The target is small ribosomal subunit protein uS10 from Desulfovibrio.

Target sequence: MTTVSSDRIRIKLKAYDYRILDKAVAEIVDTARNTGAGVAGPIPLPTNIHKYTIQRSVHVDKKSREQFEMRIHKRLMDILEPTQQTVDALGKLSLPAGVDVEIKL

Starting nanobody, numbered sequentially along the chain: QVQLQESGGGLVQAGDSLRLSCAASGRIGRIDVMGWFRQAPGKEREFVAASSWSTSYRDSVKGRFTISRNNAKNTVYLQMNSLKPEDTAVYYCVAITLTPSPSGETNRLEAYWGQGTQVTVSS

All structures and effects on binding described here are computed, and none comes from an experimental measurement.

## Design 1: L98Y

The change L98Y, in the nanobody's CDR3, is predicted to diminish binding. Leucine makes a nonpolar contact with V101 on a target strand. With tyrosine, the complex cannot be modelled reliably, so there are no new contacts to explain the result. The starting sequence remains the baseline, the best design so far.

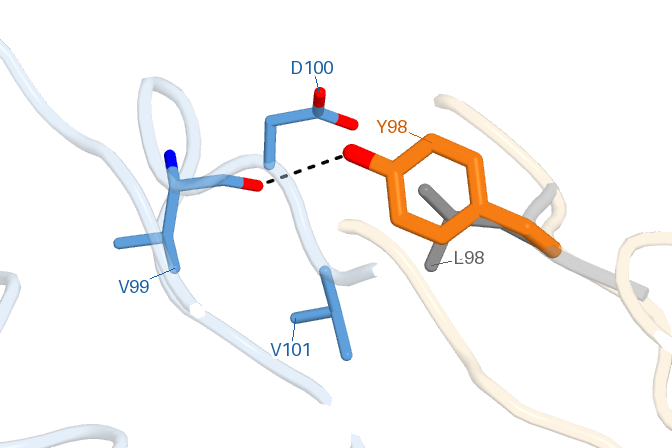
L98Y is shown near target V99, D100 and V101, with the old side chain gray, the new one orange and target residues blue. These views use one predicted model apiece and draw its polar contacts as dashes; a bond that most other predictions lack is treated as absent in the text.

## Design 2: L98R

With L98R, predicted affinity is essentially unchanged. Arginine trades leucine's nonpolar contact for a salt bridge to target D100 and a hydrogen bond to the target's V101 backbone. The nanobody's R30 loses those very interactions, and its W53 leaves target K12. One arginine appears simply to take over from another, and the change is not kept.

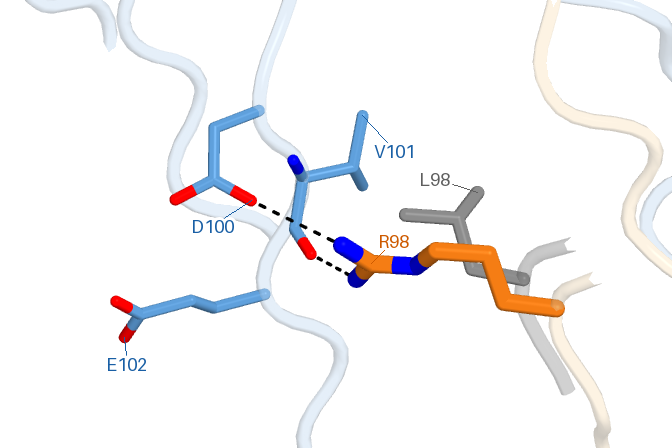
L98R is shown beside target D100, V101 and E102.

## Design 3: S52M

The design carrying S52M in CDR2 underperforms in silico. Serine hydrogen-bonds to the backbone of target I103, whereas the methionine variant yields no dependable model of the complex. A longer side chain without a hydroxyl is probably a poor substitute so close to the target's main chain. The baseline stands.

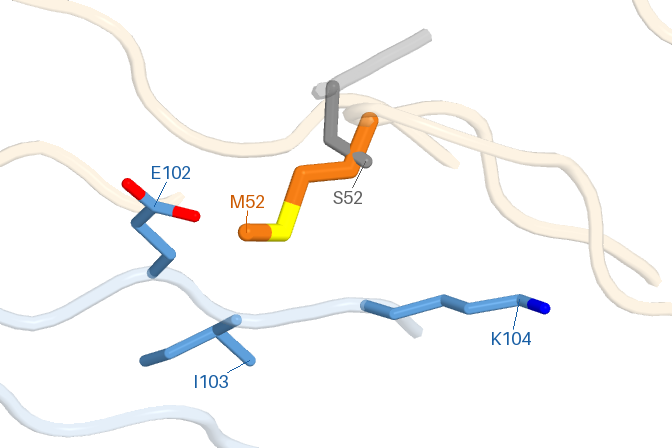
S52M is shown with target E102, I103 and K104.

## Design 4: E105S

Changing the nanobody's CDR3 with E105S probably weakens predicted binding. The glutamate residue forms a backbone-to-backbone hydrogen bond with A97 in a target loop. Serine could in principle do the same, yet its placement is uncertain, and the contacts offer no explanation. Glutamate stays.

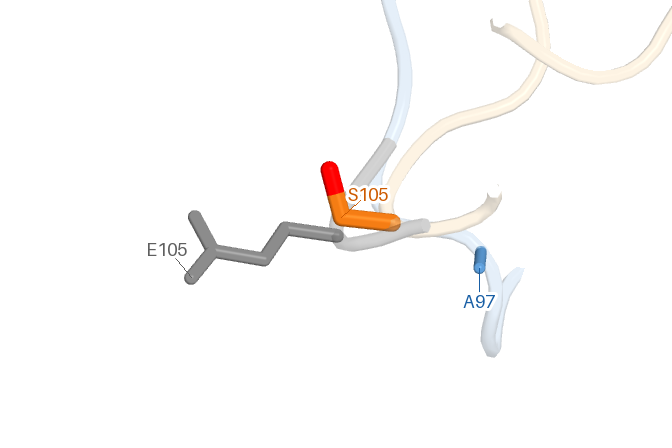
E105S is shown next to target A97.

## Design 5: A111G

The A111G design is expected to be a weaker binder. This CDR3 alanine only grazes V87 and G91 on the target helix, and with glycine no reliable binding arrangement emerges. Removing the methyl group may cost a little packing or make the loop too flexible. Alanine is retained.

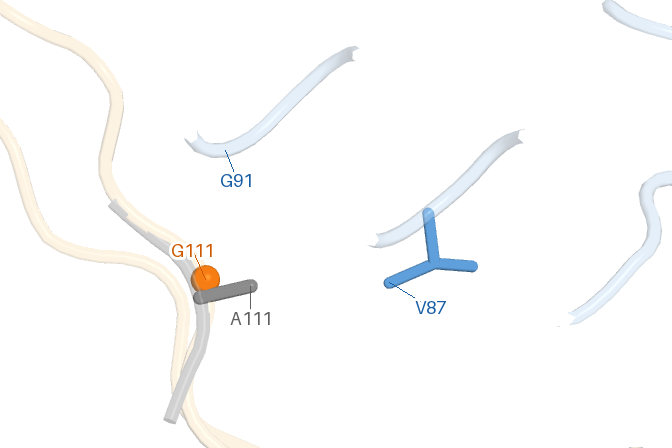
A111G is shown near target V87 and G91.

## Design 6: N107V

Predicted affinity decreases with N107V in CDR3. The asparagine pairs its backbone with that of target L95 and also hydrogen-bonds to the backbone of target A97. Valine has no polar side chain for the latter bond, which may be why its complex cannot be modelled with confidence. The change is dropped.

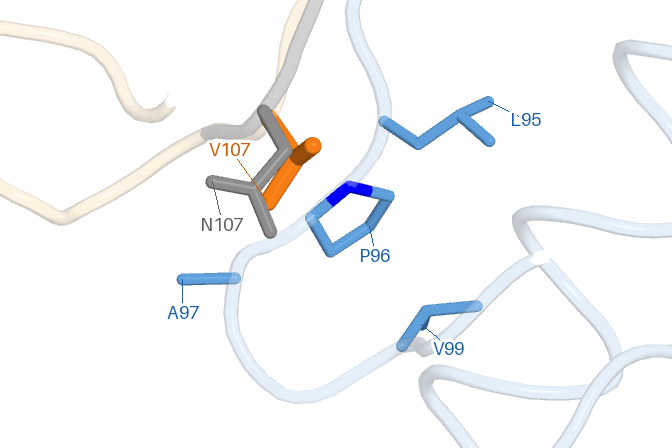
N107V is shown among target L95, P96, A97 and V99.

## Design 7: R108G

For R108G, also in CDR3, predicted binding is weaker. Arginine lies against S94 on a target strand, while the glycine design finds no well-defined position. Glycine removes that contact surface and may loosen a segment whose neighbors, the nanobody's N107 and L109, both bond to the target's backbone. The baseline is unchanged.

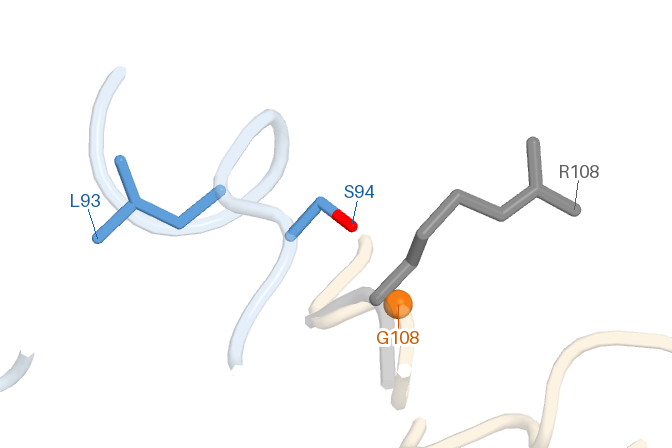
R108G is shown alongside target L93 and S94.

## Design 8: E110L

E110L is predicted to diminish binding. The CDR3 glutamate makes only marginal contact with target G91, and the leucine variant gives no trustworthy complex. So faint a contact does not account for the loss, and the starting sequence remains the baseline.

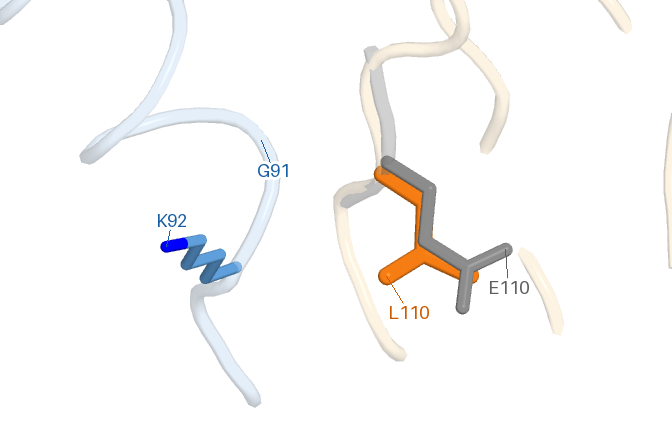
E110L is shown near target G91 and K92.

## Design 9: D32L

With D32L in CDR1, predicted affinity increases greatly. Aspartate hydrogen-bonds to the backbone of target I103, whereas leucine makes nonpolar contact with that residue. The nanobody's R30 loses its bond to the target's V101 backbone, and its L109 loses contact with target I103.

The likely explanation is that this face of the target strand is hydrophobic. Burying a carboxylate there means stripping away its water, a cost that leucine avoids. D32L enters the baseline.

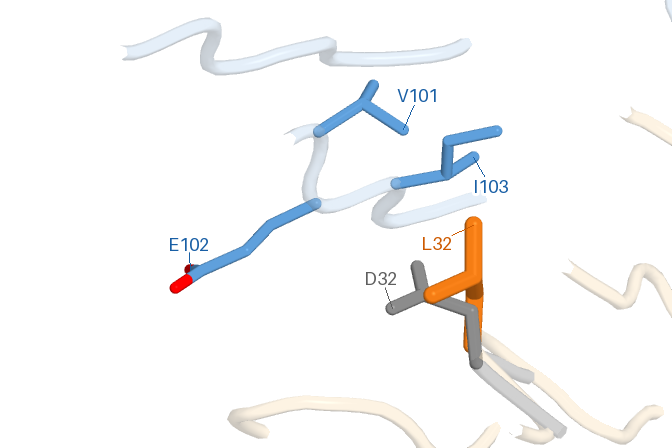
D32L is shown against target V101, E102 and I103.

## Design 10: A50R

The design with A50R in CDR2 is expected to be a much weaker binder. Both alanine and arginine touch L105, the target's last residue. With arginine present, however, the nanobody's V33 and F47 lose contact with that leucine, and its S54 no longer hydrogen-bonds to target K104. The long, charged side chain seems to crowd a site that alanine leaves open. The change is discarded.

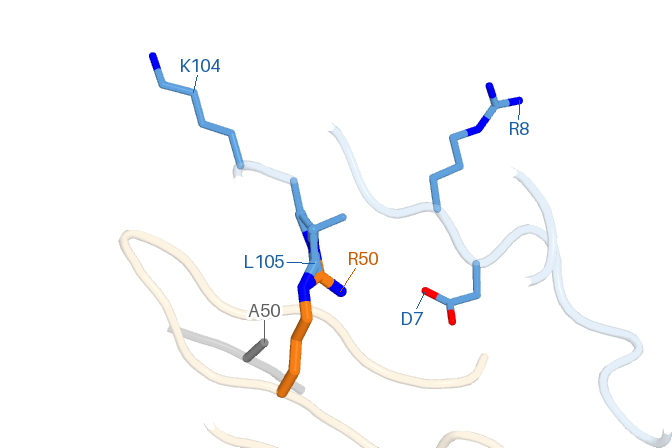
A50R is shown with target D7, R8, K104 and L105.

## Design 11: S56K

S56K, another CDR2 change, underperforms in silico. Serine hydrogen-bonds to the backbone of target L105. Lysine instead lies along target S6, D7, R8 and L105, bonding to the R8 backbone.

The nanobody's S54 switches from target K104 to the L105 backbone, and its L32 and A111 gain contacts with target V101 and G91, respectively. Meanwhile, its F47 leaves target L105 and its W53 leaves target E102. The added contacts apparently fail to repay the disturbance around the target's end, so serine stays.

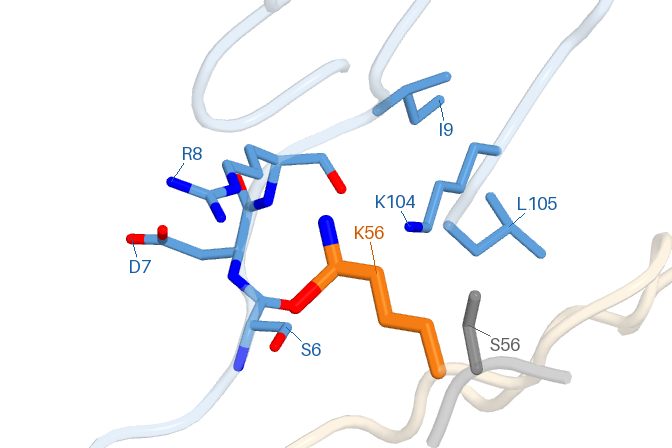
S56K is shown near target S6, D7, R8 and L105.

## Design 12: A111N

Predicted binding is far weaker with A111N. In the current baseline, alanine rests against target V87. Asparagine instead touches target G91 and hydrogen-bonds to target D88. The nanobody's I96 gains contact with target L105, but its framework W113 loses target V87. Together with the glycine result, this suggests that a small nonpolar group suits this spot on the helix. Alanine is kept.

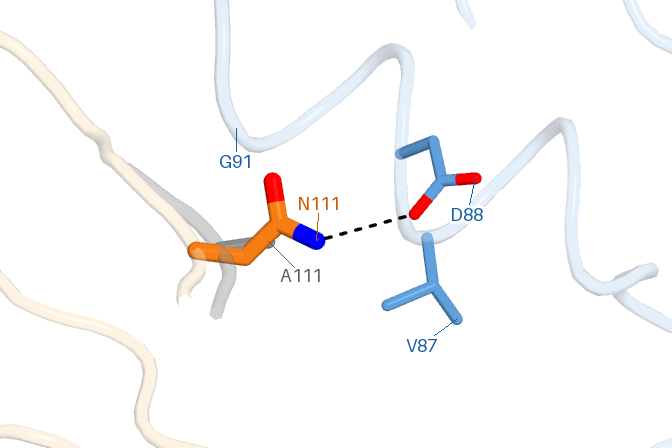
A111N is shown beside target V87, D88 and G91.

## Design 13: L98Y with L32 present

Made on the baseline containing D32L, L98Y is predicted to boost binding. Tyrosine keeps leucine's contact with target V101, extends to target L95 and hydrogen-bonds to the target's V99 backbone. The nanobody's R30 regains its bond to the target's V101 backbone, and its L32 also meets that valine. Its V33 picks up target I9, although V33, F47 and A50 all lose target L105.

A ring with a polar tip plausibly suits nonpolar side chains bordered by exposed backbone. The same change underperformed in silico with D32 present, so its value depends on position 32. L98Y joins the baseline.

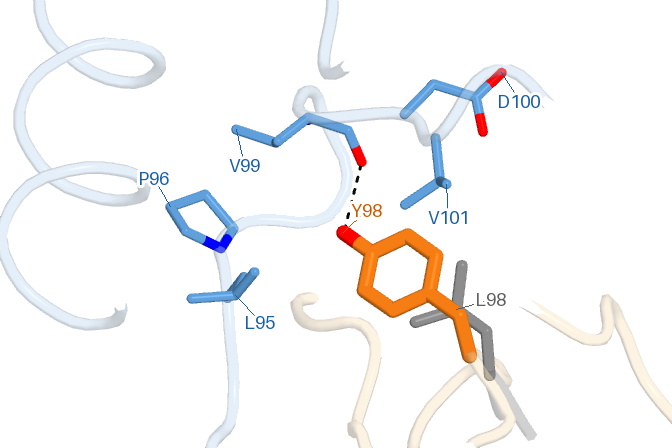
L98Y is shown with target L95, V99, D100 and V101.

## Design 14: L32Q

L32Q sharply decreases predicted affinity. In this baseline, leucine sits against target I11 and V101. Glutamine replaces that packing with a hydrogen bond to the V101 backbone, while the nanobody's R30 loses both its own bond there and its salt bridge to target D100. The nanobody's V33 leaves target I9 and, with F47 and A50, returns to target L105.

Like aspartate, glutamine bonds to the backbone yet trails leucine, which suggests that even an uncharged polar group is a poor match here. Leucine remains.

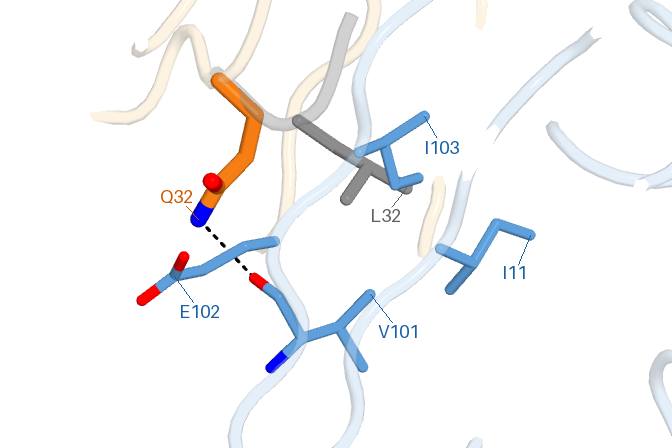
L32Q is shown near target I11, V101 and I103.

## Design 15: I96F

The design with I96F in CDR3 outperforms the baseline in silico. Isoleucine touches target V87, whereas phenylalanine also reaches target L90 and I103. The nanobody settles in a different position: its V33 exchanges target I9 for I103 and L105, its F47 regains target L105, and its F37 leaves target P82 and T83. The larger ring probably fills the hydrophobic space between helix and strand more completely. I96F is carried forward.

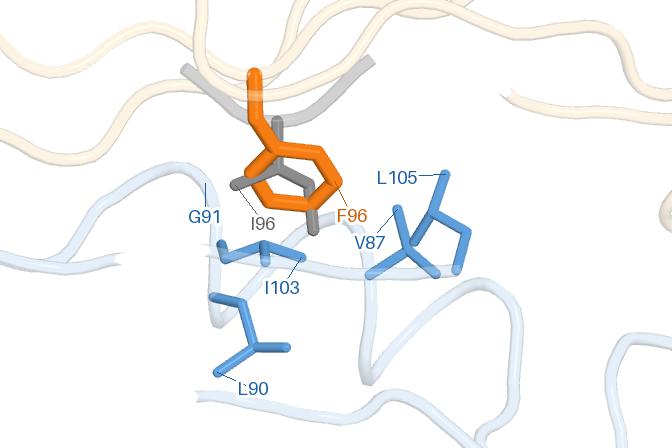
I96F is shown among target V87, L90 and I103.

## Design 16: W53E

With W53E in CDR2, predicted binding is weaker. Tryptophan spreads across target R10, K12, E102, I103 and K104, while glutamate forms no lasting contact despite the positive charges nearby. The nanobody's V33 and F47 lose target L105, and its S54 loses target K104. New contacts from its F37, R45 and S52, to target V87, Q84 and L105 respectively, do not compensate. The broad ring seems to matter more than charge matching, and tryptophan stays.

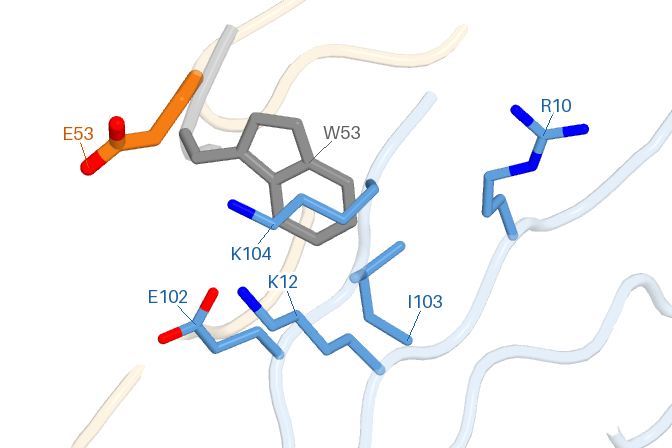
W53E is shown with target R10, K12, E102, I103 and K104.

## Design 17: R58Q

R58Q leaves predicted affinity about the same. The CDR2 arginine only brushes M1 and T3 at the start of the target chain, and glutamine has no persistent partner. This peripheral position appears to contribute little with either residue, and the baseline keeps arginine.

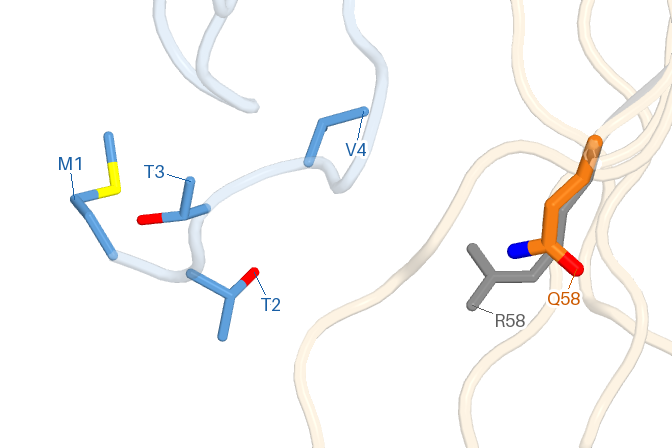
R58Q is shown near target M1, T2, T3 and V4.

## Design 18: F96Y

The F96Y design is expected to be a far weaker binder. Phenylalanine nestles among target V87, L90 and I103, but with tyrosine the complex can no longer be placed reliably. The only addition is a hydroxyl, which probably finds neither room nor a hydrogen-bond partner among these nonpolar residues. Phenylalanine is retained.

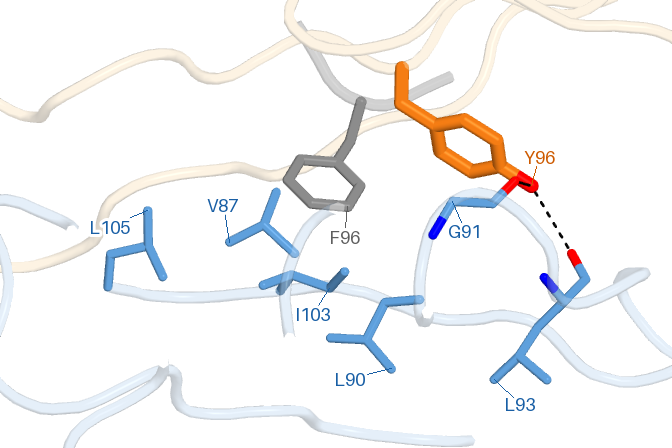
F96Y is shown among target V87, L90, L93 and I103.

## What the predictions favor

The best design overall combines D32L, I96F and L98Y. Its complex is modelled with confidence, and its predicted binding is much stronger than that of the starting nanobody.

Final sequence: QVQLQESGGGLVQAGDSLRLSCAASGRIGRILVMGWFRQAPGKEREFVAASSWSTSYRDSVKGRFTISRNNAKNTVYLQMNSLKPEDTAVYYCVAFTYTPSPSGETNRLEAYWGQGTQVTVSS

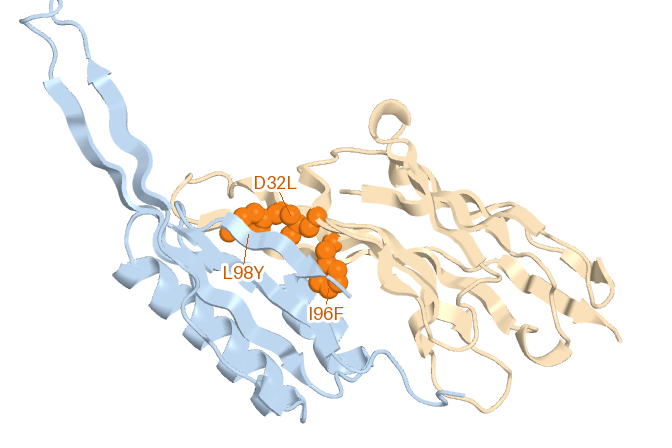
The whole final complex is shown with the target pale blue, the nanobody pale orange and the side chains that differ from the start as orange spheres.

The predictions favor hydrophobic cover for the target's V87, L90, L95, V101 and I103. On the nanobody, that means leucine at 32, phenylalanine at 96 and, once L32 is present, tyrosine at 98, where a bond to the target's backbone is available. Tryptophan at 53 supplies a broad surface over the neighboring strand residues.

Around this core, the models favor small nanobody residues near the target's end: A50, and the hydrogen-bonding S52 and S56. They also favor preserving CDR3 residues 105 to 111, several of which pair with the target's backbone between G91 and A97. The nanobody's R30 supplies a salt bridge to target D100, and a second arginine aimed there brings no predicted gain.

The changes to avoid are polar side chains at nanobody position 32, a hydroxyl on the ring at 96, long side chains at 50, 52 or 56, glutamate at 53, glycine at 108 or 111, and asparagine at 111. In these predictions, a new hydrogen bond tends not to pay when it displaces good nonpolar packing.